Editing a nanobody against the toxin RelE

An arginine on a helix of the addiction module toxin RelE, from unclassified Chloroflexota, meets two aspartates and a tyrosine of the starting nanobody. Around it lies a mostly helical site that mixes charged and hydrophobic side chains.

Target sequence: MSYNIKISRKAEKEIAHLPSKIRRQVVEKILSLENNPYSQDIKQLKGEKDAYRVDSGEYRILFYLDNQVKEVTIFRVKHRRDVYRNL

Starting nanobody: QVQLQESGGGLVQPGGSLRLSCAASGSISSIDDVGWYRQAPGKQREPVALSVYSRIIIYAEPVKGRFTISRDNAQNKVYLQMNSLKPEDTAVYYCWLEDGRTEEQSWGQGTQVTVSS

The two are predicted to dock like this:
């Protein structure tokens, strides 16, 4: 049972400007959500119903899960230190 | 280390099209990260189109819907089809790849694209 991955415009820009090694690692983590997001070390965001995070090294990947349509939407990729500055 | 050489740049009118080609000196079939960057005068080099892990294709916002990255592993080439060109697309365009095993990056020398009436 697989999930479709969508990436928001803002997250695309953030990914594109990462150092290339980090970008590859982040994309690898994003793709791992296809099979079963709940088998990863995801955590629900406080105060958000369907929003989650998962880490790739020092970077945090923020996403929505829609279990009705089996969709993961990546909406932010930020350094862990910066993730709460502009939520 | 793979060597890269771009071709296909030139002078074109607004609304025109160009196809950039990037020839690699060796096999790219095992290379999962390829892309195109550009650098306009006085600006930093910026990503234009990236294919990451051979699965995720990312376009810079100003070129989305107008540019298409593609590759031909049999000929060891990477392409950038550029349609509906605008003066703000004027830049030197660089082909890039990274070997995921060695983490070595390769850059082409660049090809000039000038969009002017």
């Amino acid at each position: 049972m697989s999930y479709n991955i969508k990436i928001s415009r803002k997250a695309e820009k953030e990914i594109a400007h990462l150092p290339s090694k980090i970008r590859r690692q982040v994309v690898e983590k994003i793709l791992s959500l296809e099979n079963n997001p709940y088998s990863q070390d995801i955590k629900q965001l406080k105060g958000e119903k369907d929003a989650y995070r998962v880490d790739s090294g020092e970077y945090r990947i923020l996403f929505y899960l829609d279990n009705q349509v089996k969709e993961v939407t990546i909406f932010r990729v930020k350094h862990r230190r910066d993730v709460y500055r502009n939520l | 280390q793979v060597q890269l050489q771009e071709s296909g740049g030139g002078l074109v009118q607004p609304g025109g099209s160009l196809r950039l080609s990037c020839a690699a000196s060796g096999s790219i079939s095992s290379i999962d990260d390829v892309g195109w960057y550009r650098q306009a005068p006085g600006k930093q080099r910026e990503p234009v189109a990236l294919s990451v892990y051979s699965r995720i294709i990312i376009y810079a916002e100003p070129v989305k819907g107008r540019f298409t990255i593609s590759r031909d592993n049999a000929q060891n080439k990477v392409y950038l089809q550029m349609n509906s060109l605008k003066p703000e697309d004027t830049a030197v365009y660089y082909c890039w790849l990274e070997d995921g095993r060695t983490e070595e990056q390769s850059w082409g020398q660049g090809t000039q694209v000038t969009v002017s009436s």

All structures and outcomes here are computed, and only experiments could confirm them. Residues are numbered sequentially along each chain, without an antibody numbering scheme. Each round edits the binder and is compared with the best design so far, initially the starting nanobody.

1. What do L50I, Y53K and I56L in CDR2 do, together with Q105E in CDR3? Result: Predicted affinity decreases sharply. Binder Y53 originally lies against target R24, V27, E28 and L31, while I56 touches target I7, V27 and L31. The variant has no reliable pose, so its contacts are unknown. Isoleucine and leucine branch differently, and exchanging them may disturb a close fit.

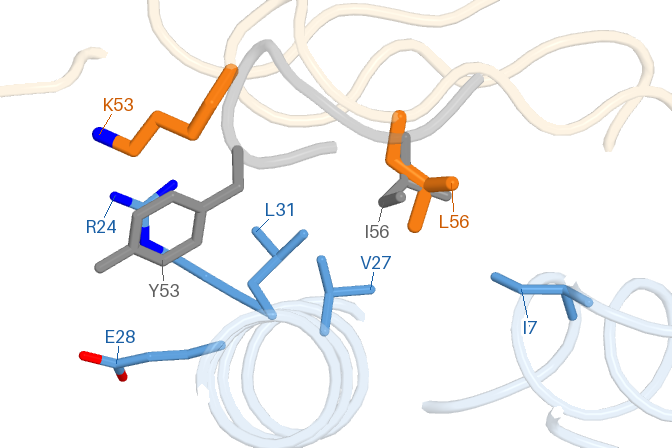
Y53K and I56L on the earlier pose near target I7, V27 and L31, with old side chains gray, new ones orange and target residues blue. In every panel, a dashed line is a polar contact in that particular model; the text goes by what most predictions agree on, which may be fewer bonds.

2. How do Y53E and R55E in CDR2 fare with E98L and E103Y in CDR3? Result: The variant comes out far behind in the prediction, with no dependable placement. Binder R55 and E103 normally form salt bridges with target E34 and K21. The edits remove both partners and would put acids beside target E28 and E34, where repulsion is plausible.

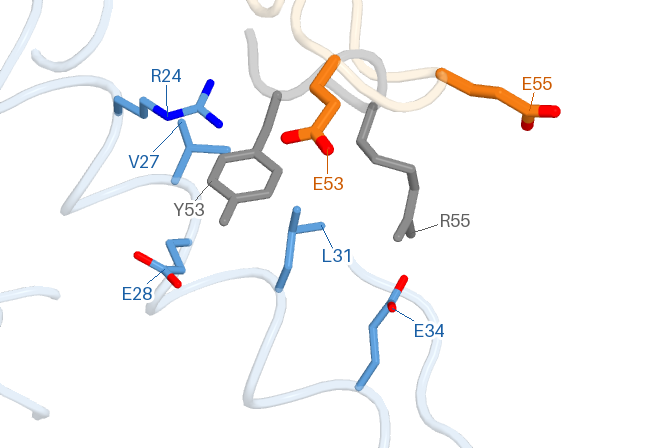
Y53E and R55E on the earlier pose near target E28 and E34.

3. What if L50I, Y53K and I56M in CDR2 accompany E98Q in CDR3? Result: This design is much less likely to bind, by the model, and its position is uncertain. Glutamine could preserve the hydrogen bond from binder E98 to target S20. Flexible methionine might fill the hydrophobic patch less snugly than I56, though no edit is isolated.

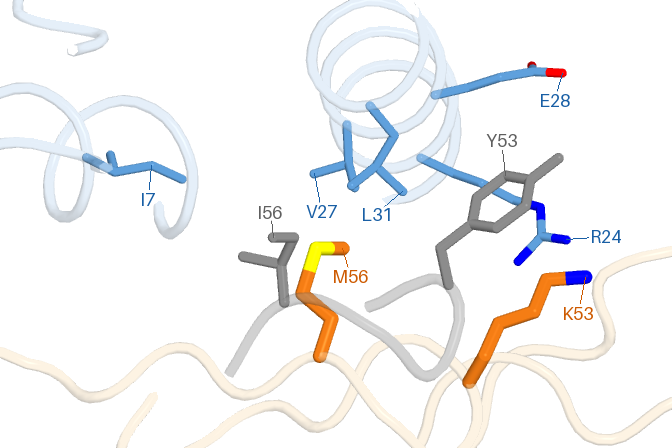
I56M and Y53K on the earlier pose near target I7, V27 and L31.

4. How does CDR2 respond to V52G, Y53M, I56P and I58G? Result: The set is predicted to be very harmful, and no clear binding arrangement emerges. Binder V52 rests on target R23 and V27, and I58 on target E12 and I15. Glycines remove those side chains, while proline may distort the loop.

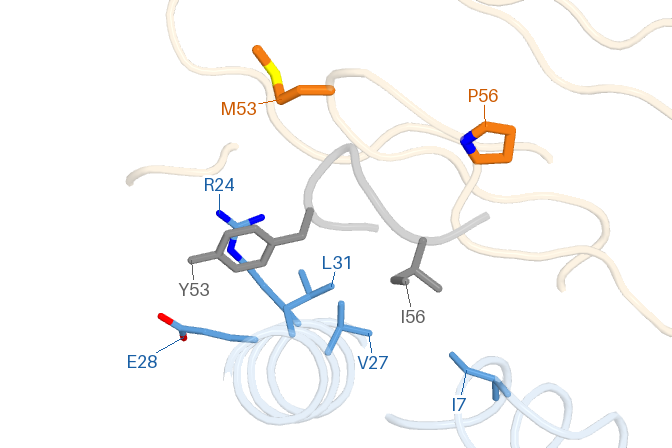
Y53M and I56P on the earlier pose near target V27 and L31.

5. What comes of D32S in CDR1 with Y53W, I58S and Y59F in CDR2? Result: These edits are expected to reduce affinity greatly, and the model cannot place the binder with confidence. Serine cannot supply D32's salt bridge to target R24 or match I58's hydrophobic surface, and tryptophan may crowd the helix. Binder Y59 only grazes target E12, so its contacts explain little.

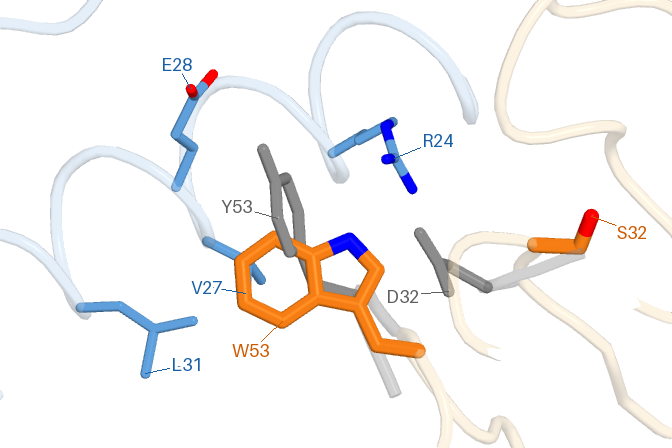
Y53W and D32S on the earlier pose near target R24 and E28.

6. What happens with L50I, Y53K and I56L in CDR2 plus E98I in CDR3? Result: Predicted affinity falls steeply, without a trustworthy pose. Isoleucine cannot offer E98's hydrogen bond to target S20. Round 1 fares similarly with E98 intact, which casts suspicion on the three shared CDR2 edits without separating them.

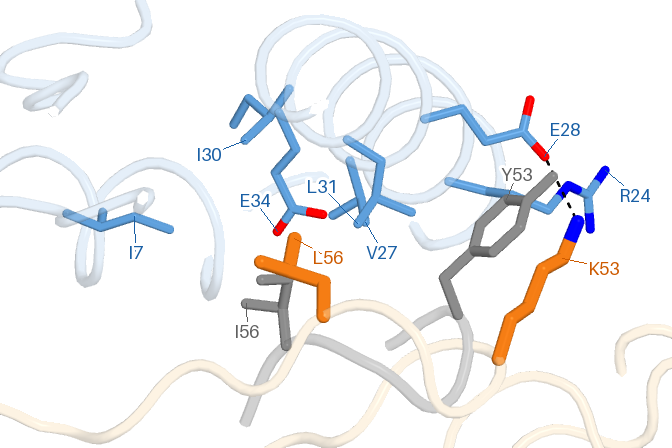
Y53K and I56L near target I7, V27, E28 and L31.

7. Where do L50W and R55D in CDR2 lead, with W96T and E98Y in CDR3? Result: The design lands far behind in the prediction, its docking unresolved. Tryptophan may be too bulky where binder L50 meets target A16 and R23, and aspartate would face target E34 with a like charge. Any separate effect of changing W96 and E98, which both touch target S20, is hidden.

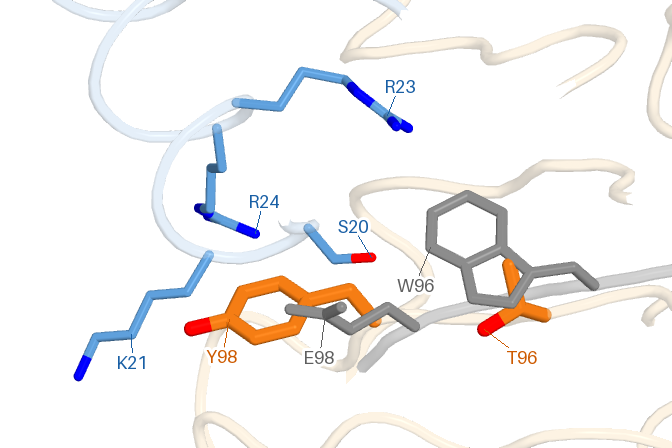
E98Y and W96T near target S20, K21 and R24.

8. What is the effect of D33Y in CDR1, V52D and R55V in CDR2, and W96Q in CDR3? Result: Binding becomes far less likely, by the model, which finds no convincing pose. Binder D33 and R55 give up the charges that pair with target R24 and E34. Aspartate at 52 would also press a charge against hydrophobic target V27, probably at a cost.

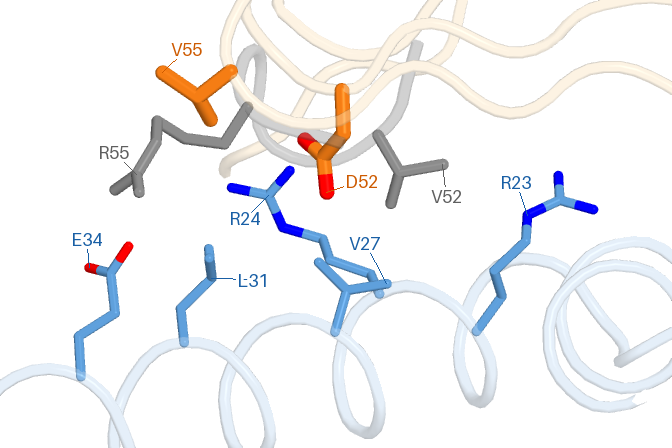
R55V and V52D on the earlier pose near target R23, V27 and E34.

9. How do D32M and D33N in CDR1 combine with Y53T and Y59F in CDR2? Result: The combination is predicted to be strongly harmful and yields no settled interface. Both CDR1 acids that pair with target R24 become neutral. Threonine is also probably too short to replace Y53's hydrogen bond to target E28.

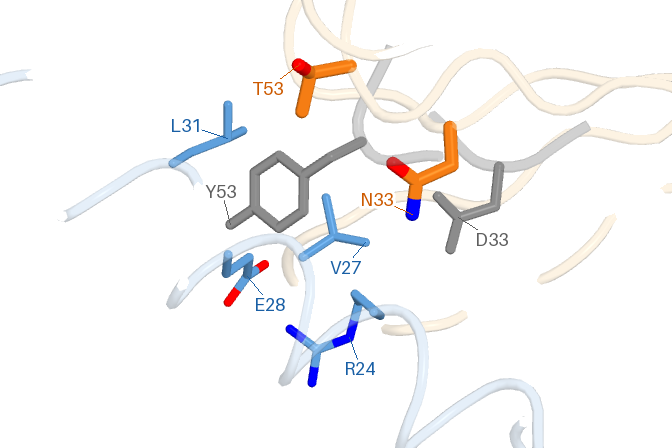
Y53T and D33N near target R24 and E28.

10. What follows from D32T in CDR1 with Y53F, R55Y and I58H in CDR2? Result: A large decrease in affinity is predicted, and the pose is in doubt. Phenylalanine keeps Y53's ring but lacks the hydroxyl that can bond to target E28. The charges facing target R24 from position 32 and target E34 from position 55 also disappear, so several losses may add up.

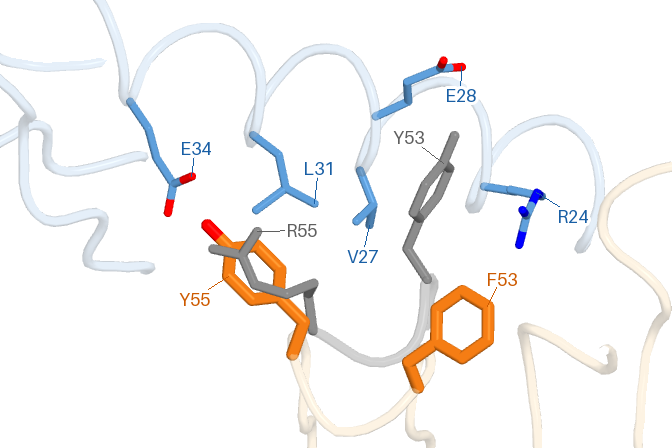
Y53F and R55Y on the earlier pose near target E28, L31 and E34.

11. What do D32E in CDR1, Y53K in CDR2, and E98Q and E103G in CDR3 bring? Result: Predicted affinity increases, and all four edits are carried forward. Binder E32 keeps the salt bridge to target R24, and D33 now also packs against that arginine. Binder K53 lies along target R24, V27 and E28, replacing tyrosine's hydrogen bond to E28 with a salt bridge, though its charge sits near R24's. Binder Q98 nestles against target S20 and adds a hydrogen bond to its backbone. These gains apparently outweigh the loss of E103's bridge to target K21. Since Y53K and E98Q fit here, L50I and the edits at 56 become likelier culprits in rounds 1, 3 and 6.

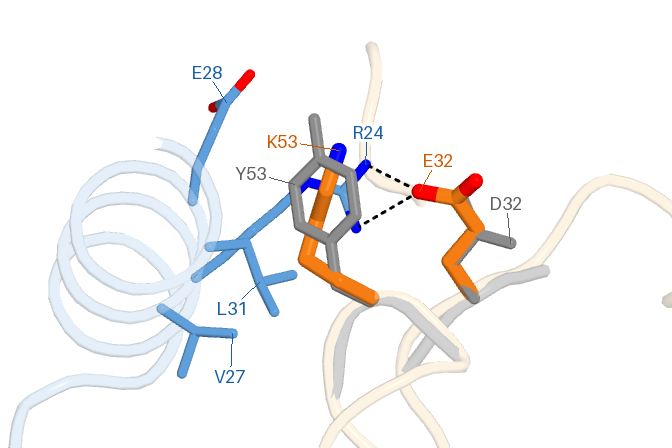
Y53K and D32E near target R24, V27 and E28.

12. How does the new design take D33G in CDR1 with R55K, I56G and Y59F in CDR2? Result: It falls well behind in the prediction, with no reliable fit. Lysine keeps R55's charge, but the glycines erase D33's salt bridge to target R24 and I56's packing on target I7, V27 and L31, plausibly the greater losses.

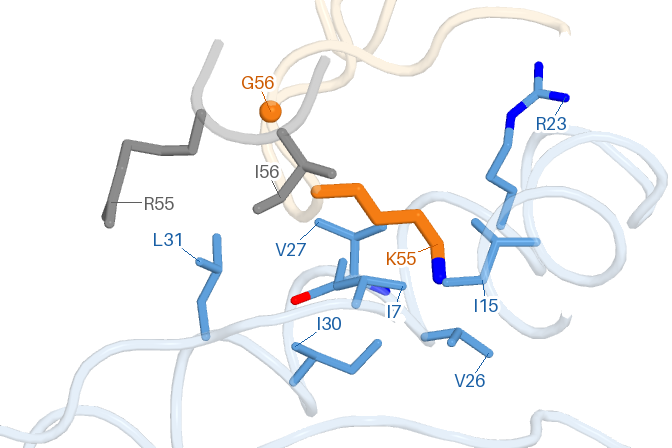
I56G and R55K on the earlier pose near target I7, V27 and L31.

13. What about E32L in CDR1 with L50F, R55K and I56E in CDR2? Result: This set is expected to reduce affinity severely, leaving the binding geometry uncertain. Leucine cannot pair with the charge of target R24, and phenylalanine may crowd target A16. Glutamate at 56 would bring a charge into the hydrophobic patch.

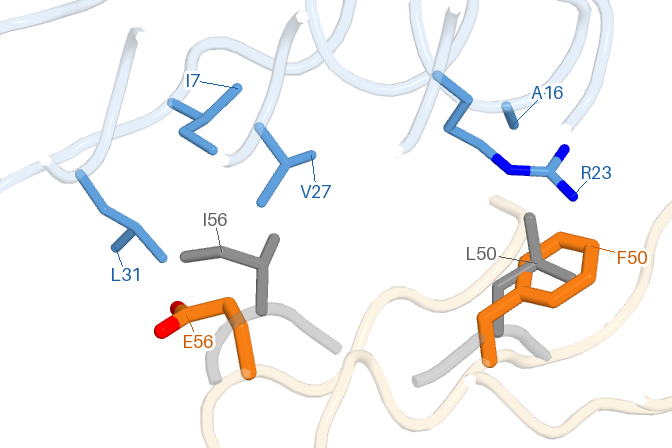
I56E and L50F on the earlier pose near target I7, A16 and V27.

14. What changes with E32D in CDR1, I56G and I58D in CDR2, and G100W in CDR3? Result: The model rates binding much less likely and offers no firm pose. Position 56 loses its side chain, and aspartate at 58 would approach acidic target E12. Binder G100 only brushes target R24, and whether tryptophan fits there stays unknown.

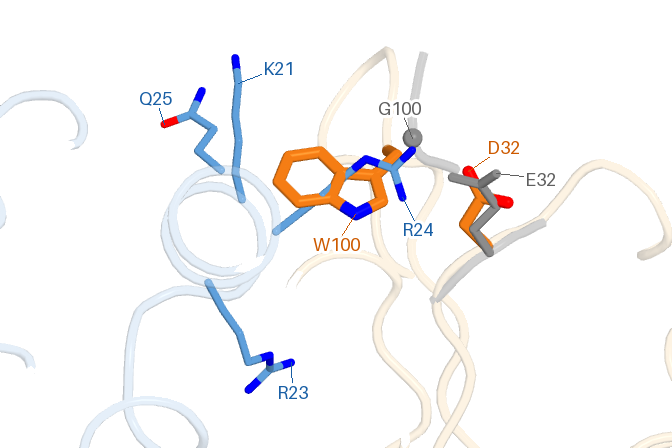
G100W and E32D on the earlier pose near target K21 and R24.

15. How does CDR3 respond to W96T, Q98Y, G100P and Q105T? Result: The edits are predicted to be helpful, and this becomes the best design so far. Binder Y98 trades glutamine's hydrogen bonds for packing across target S20, K21 and R24, and P100 now rests on R24. An aromatic ring suits the long hydrocarbon stems of lysine and arginine, and proline may steady the loop. Binder T96 loses tryptophan's contact with target S20, and T105 merely skims that serine, its hydrogen bond gone. Broader packing probably compensates, though no single edit can be credited.

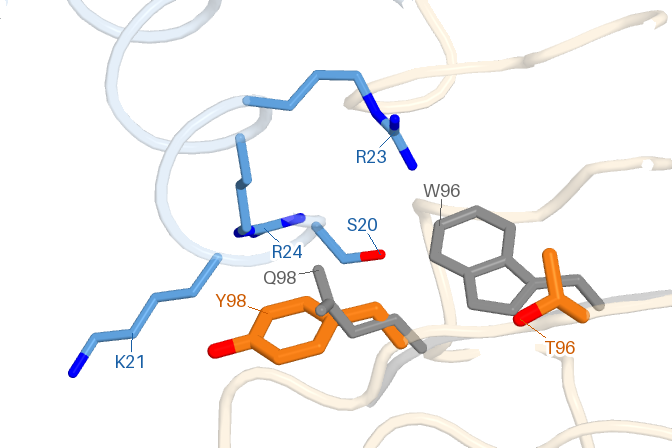
Q98Y and W96T near target S20, K21 and R24.

16. What do E32D in CDR1, L50I in CDR2, and Y98E and P100G in CDR3 do? Result: Predicted affinity decreases markedly. Binder D32 makes no lasting contact, although it bridges to target R24 in the starting design. Binder E98 touches only target S20, and G100 hardly reaches R24. A new hydrogen bond from binder T105 to target S20 does not make up for this. Binder I50 still contacts target A16 and R23, so the losses around R24 are the likelier cause.

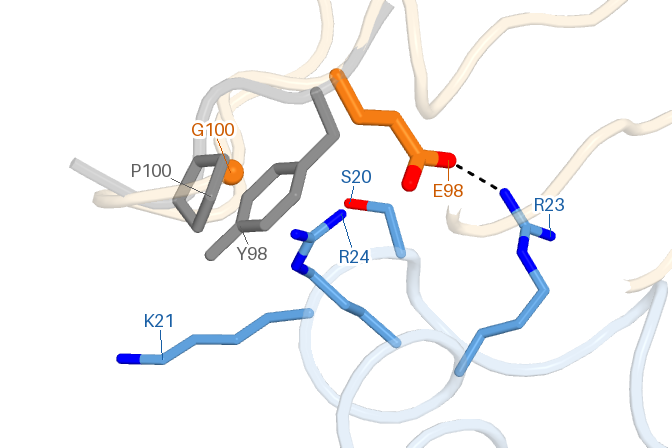
Y98E and P100G near target S20, K21 and R24.

The overall best design comes from round 15. It has a confidently modelled interface and comes out far ahead of the start in the prediction, carrying D32E, Y53K, W96T, E98Y, G100P, E103G and Q105T.

Final nanobody: QVQLQESGGGLVQPGGSLRLSCAASGSISSIEDVGWYRQAPGKQREPVALSVKSRIIIYAEPVKGRFTISRDNAQNKVYLQMNSLKPEDTAVYYCTLYDPRTGETSWGQGTQVTVSS

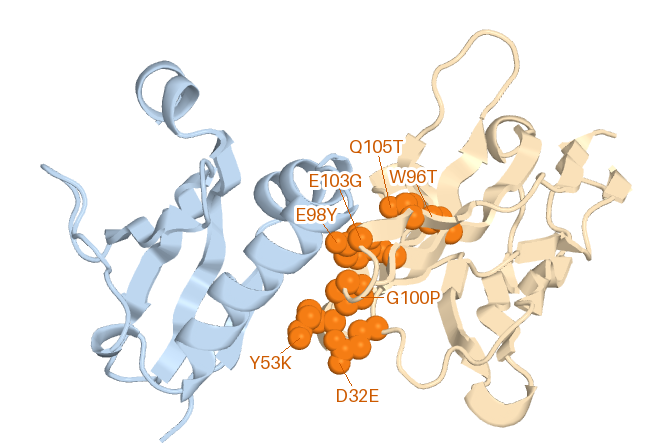
The final complex, with the target pale blue, the binder pale orange and side chains that differ from the start as orange spheres.

What does this target want from a binder? The predictions favor surrounding target R24 with acids at binder positions 32 and 33, plus packing from Y98 and P100. They also favor a compact hydrophobic CDR2, with L50, V52, I56 and I58 covering target I7, I15, A16, V27 and L31. Every variant that changes I56 fares far worse, although always alongside other edits.

Nearby, the favored charges are complementary: binder K53 faces target E28, and R55 faces target E34. In the unedited framework, E61 and K64 pair with target R9 and E12, Y37 hydrogen-bonds to target R23, and P47 rests on target A16 and H17. The contacts of binder W96, E103 and Q105 appear replaceable.

The predictions argue against neutralizing the CDR1 acids, placing acids opposite the target's glutamates, or putting glycine, charge or extra bulk into CDR2's hydrophobic positions. Because every round combines edits, these preferences remain inferences about individual residues.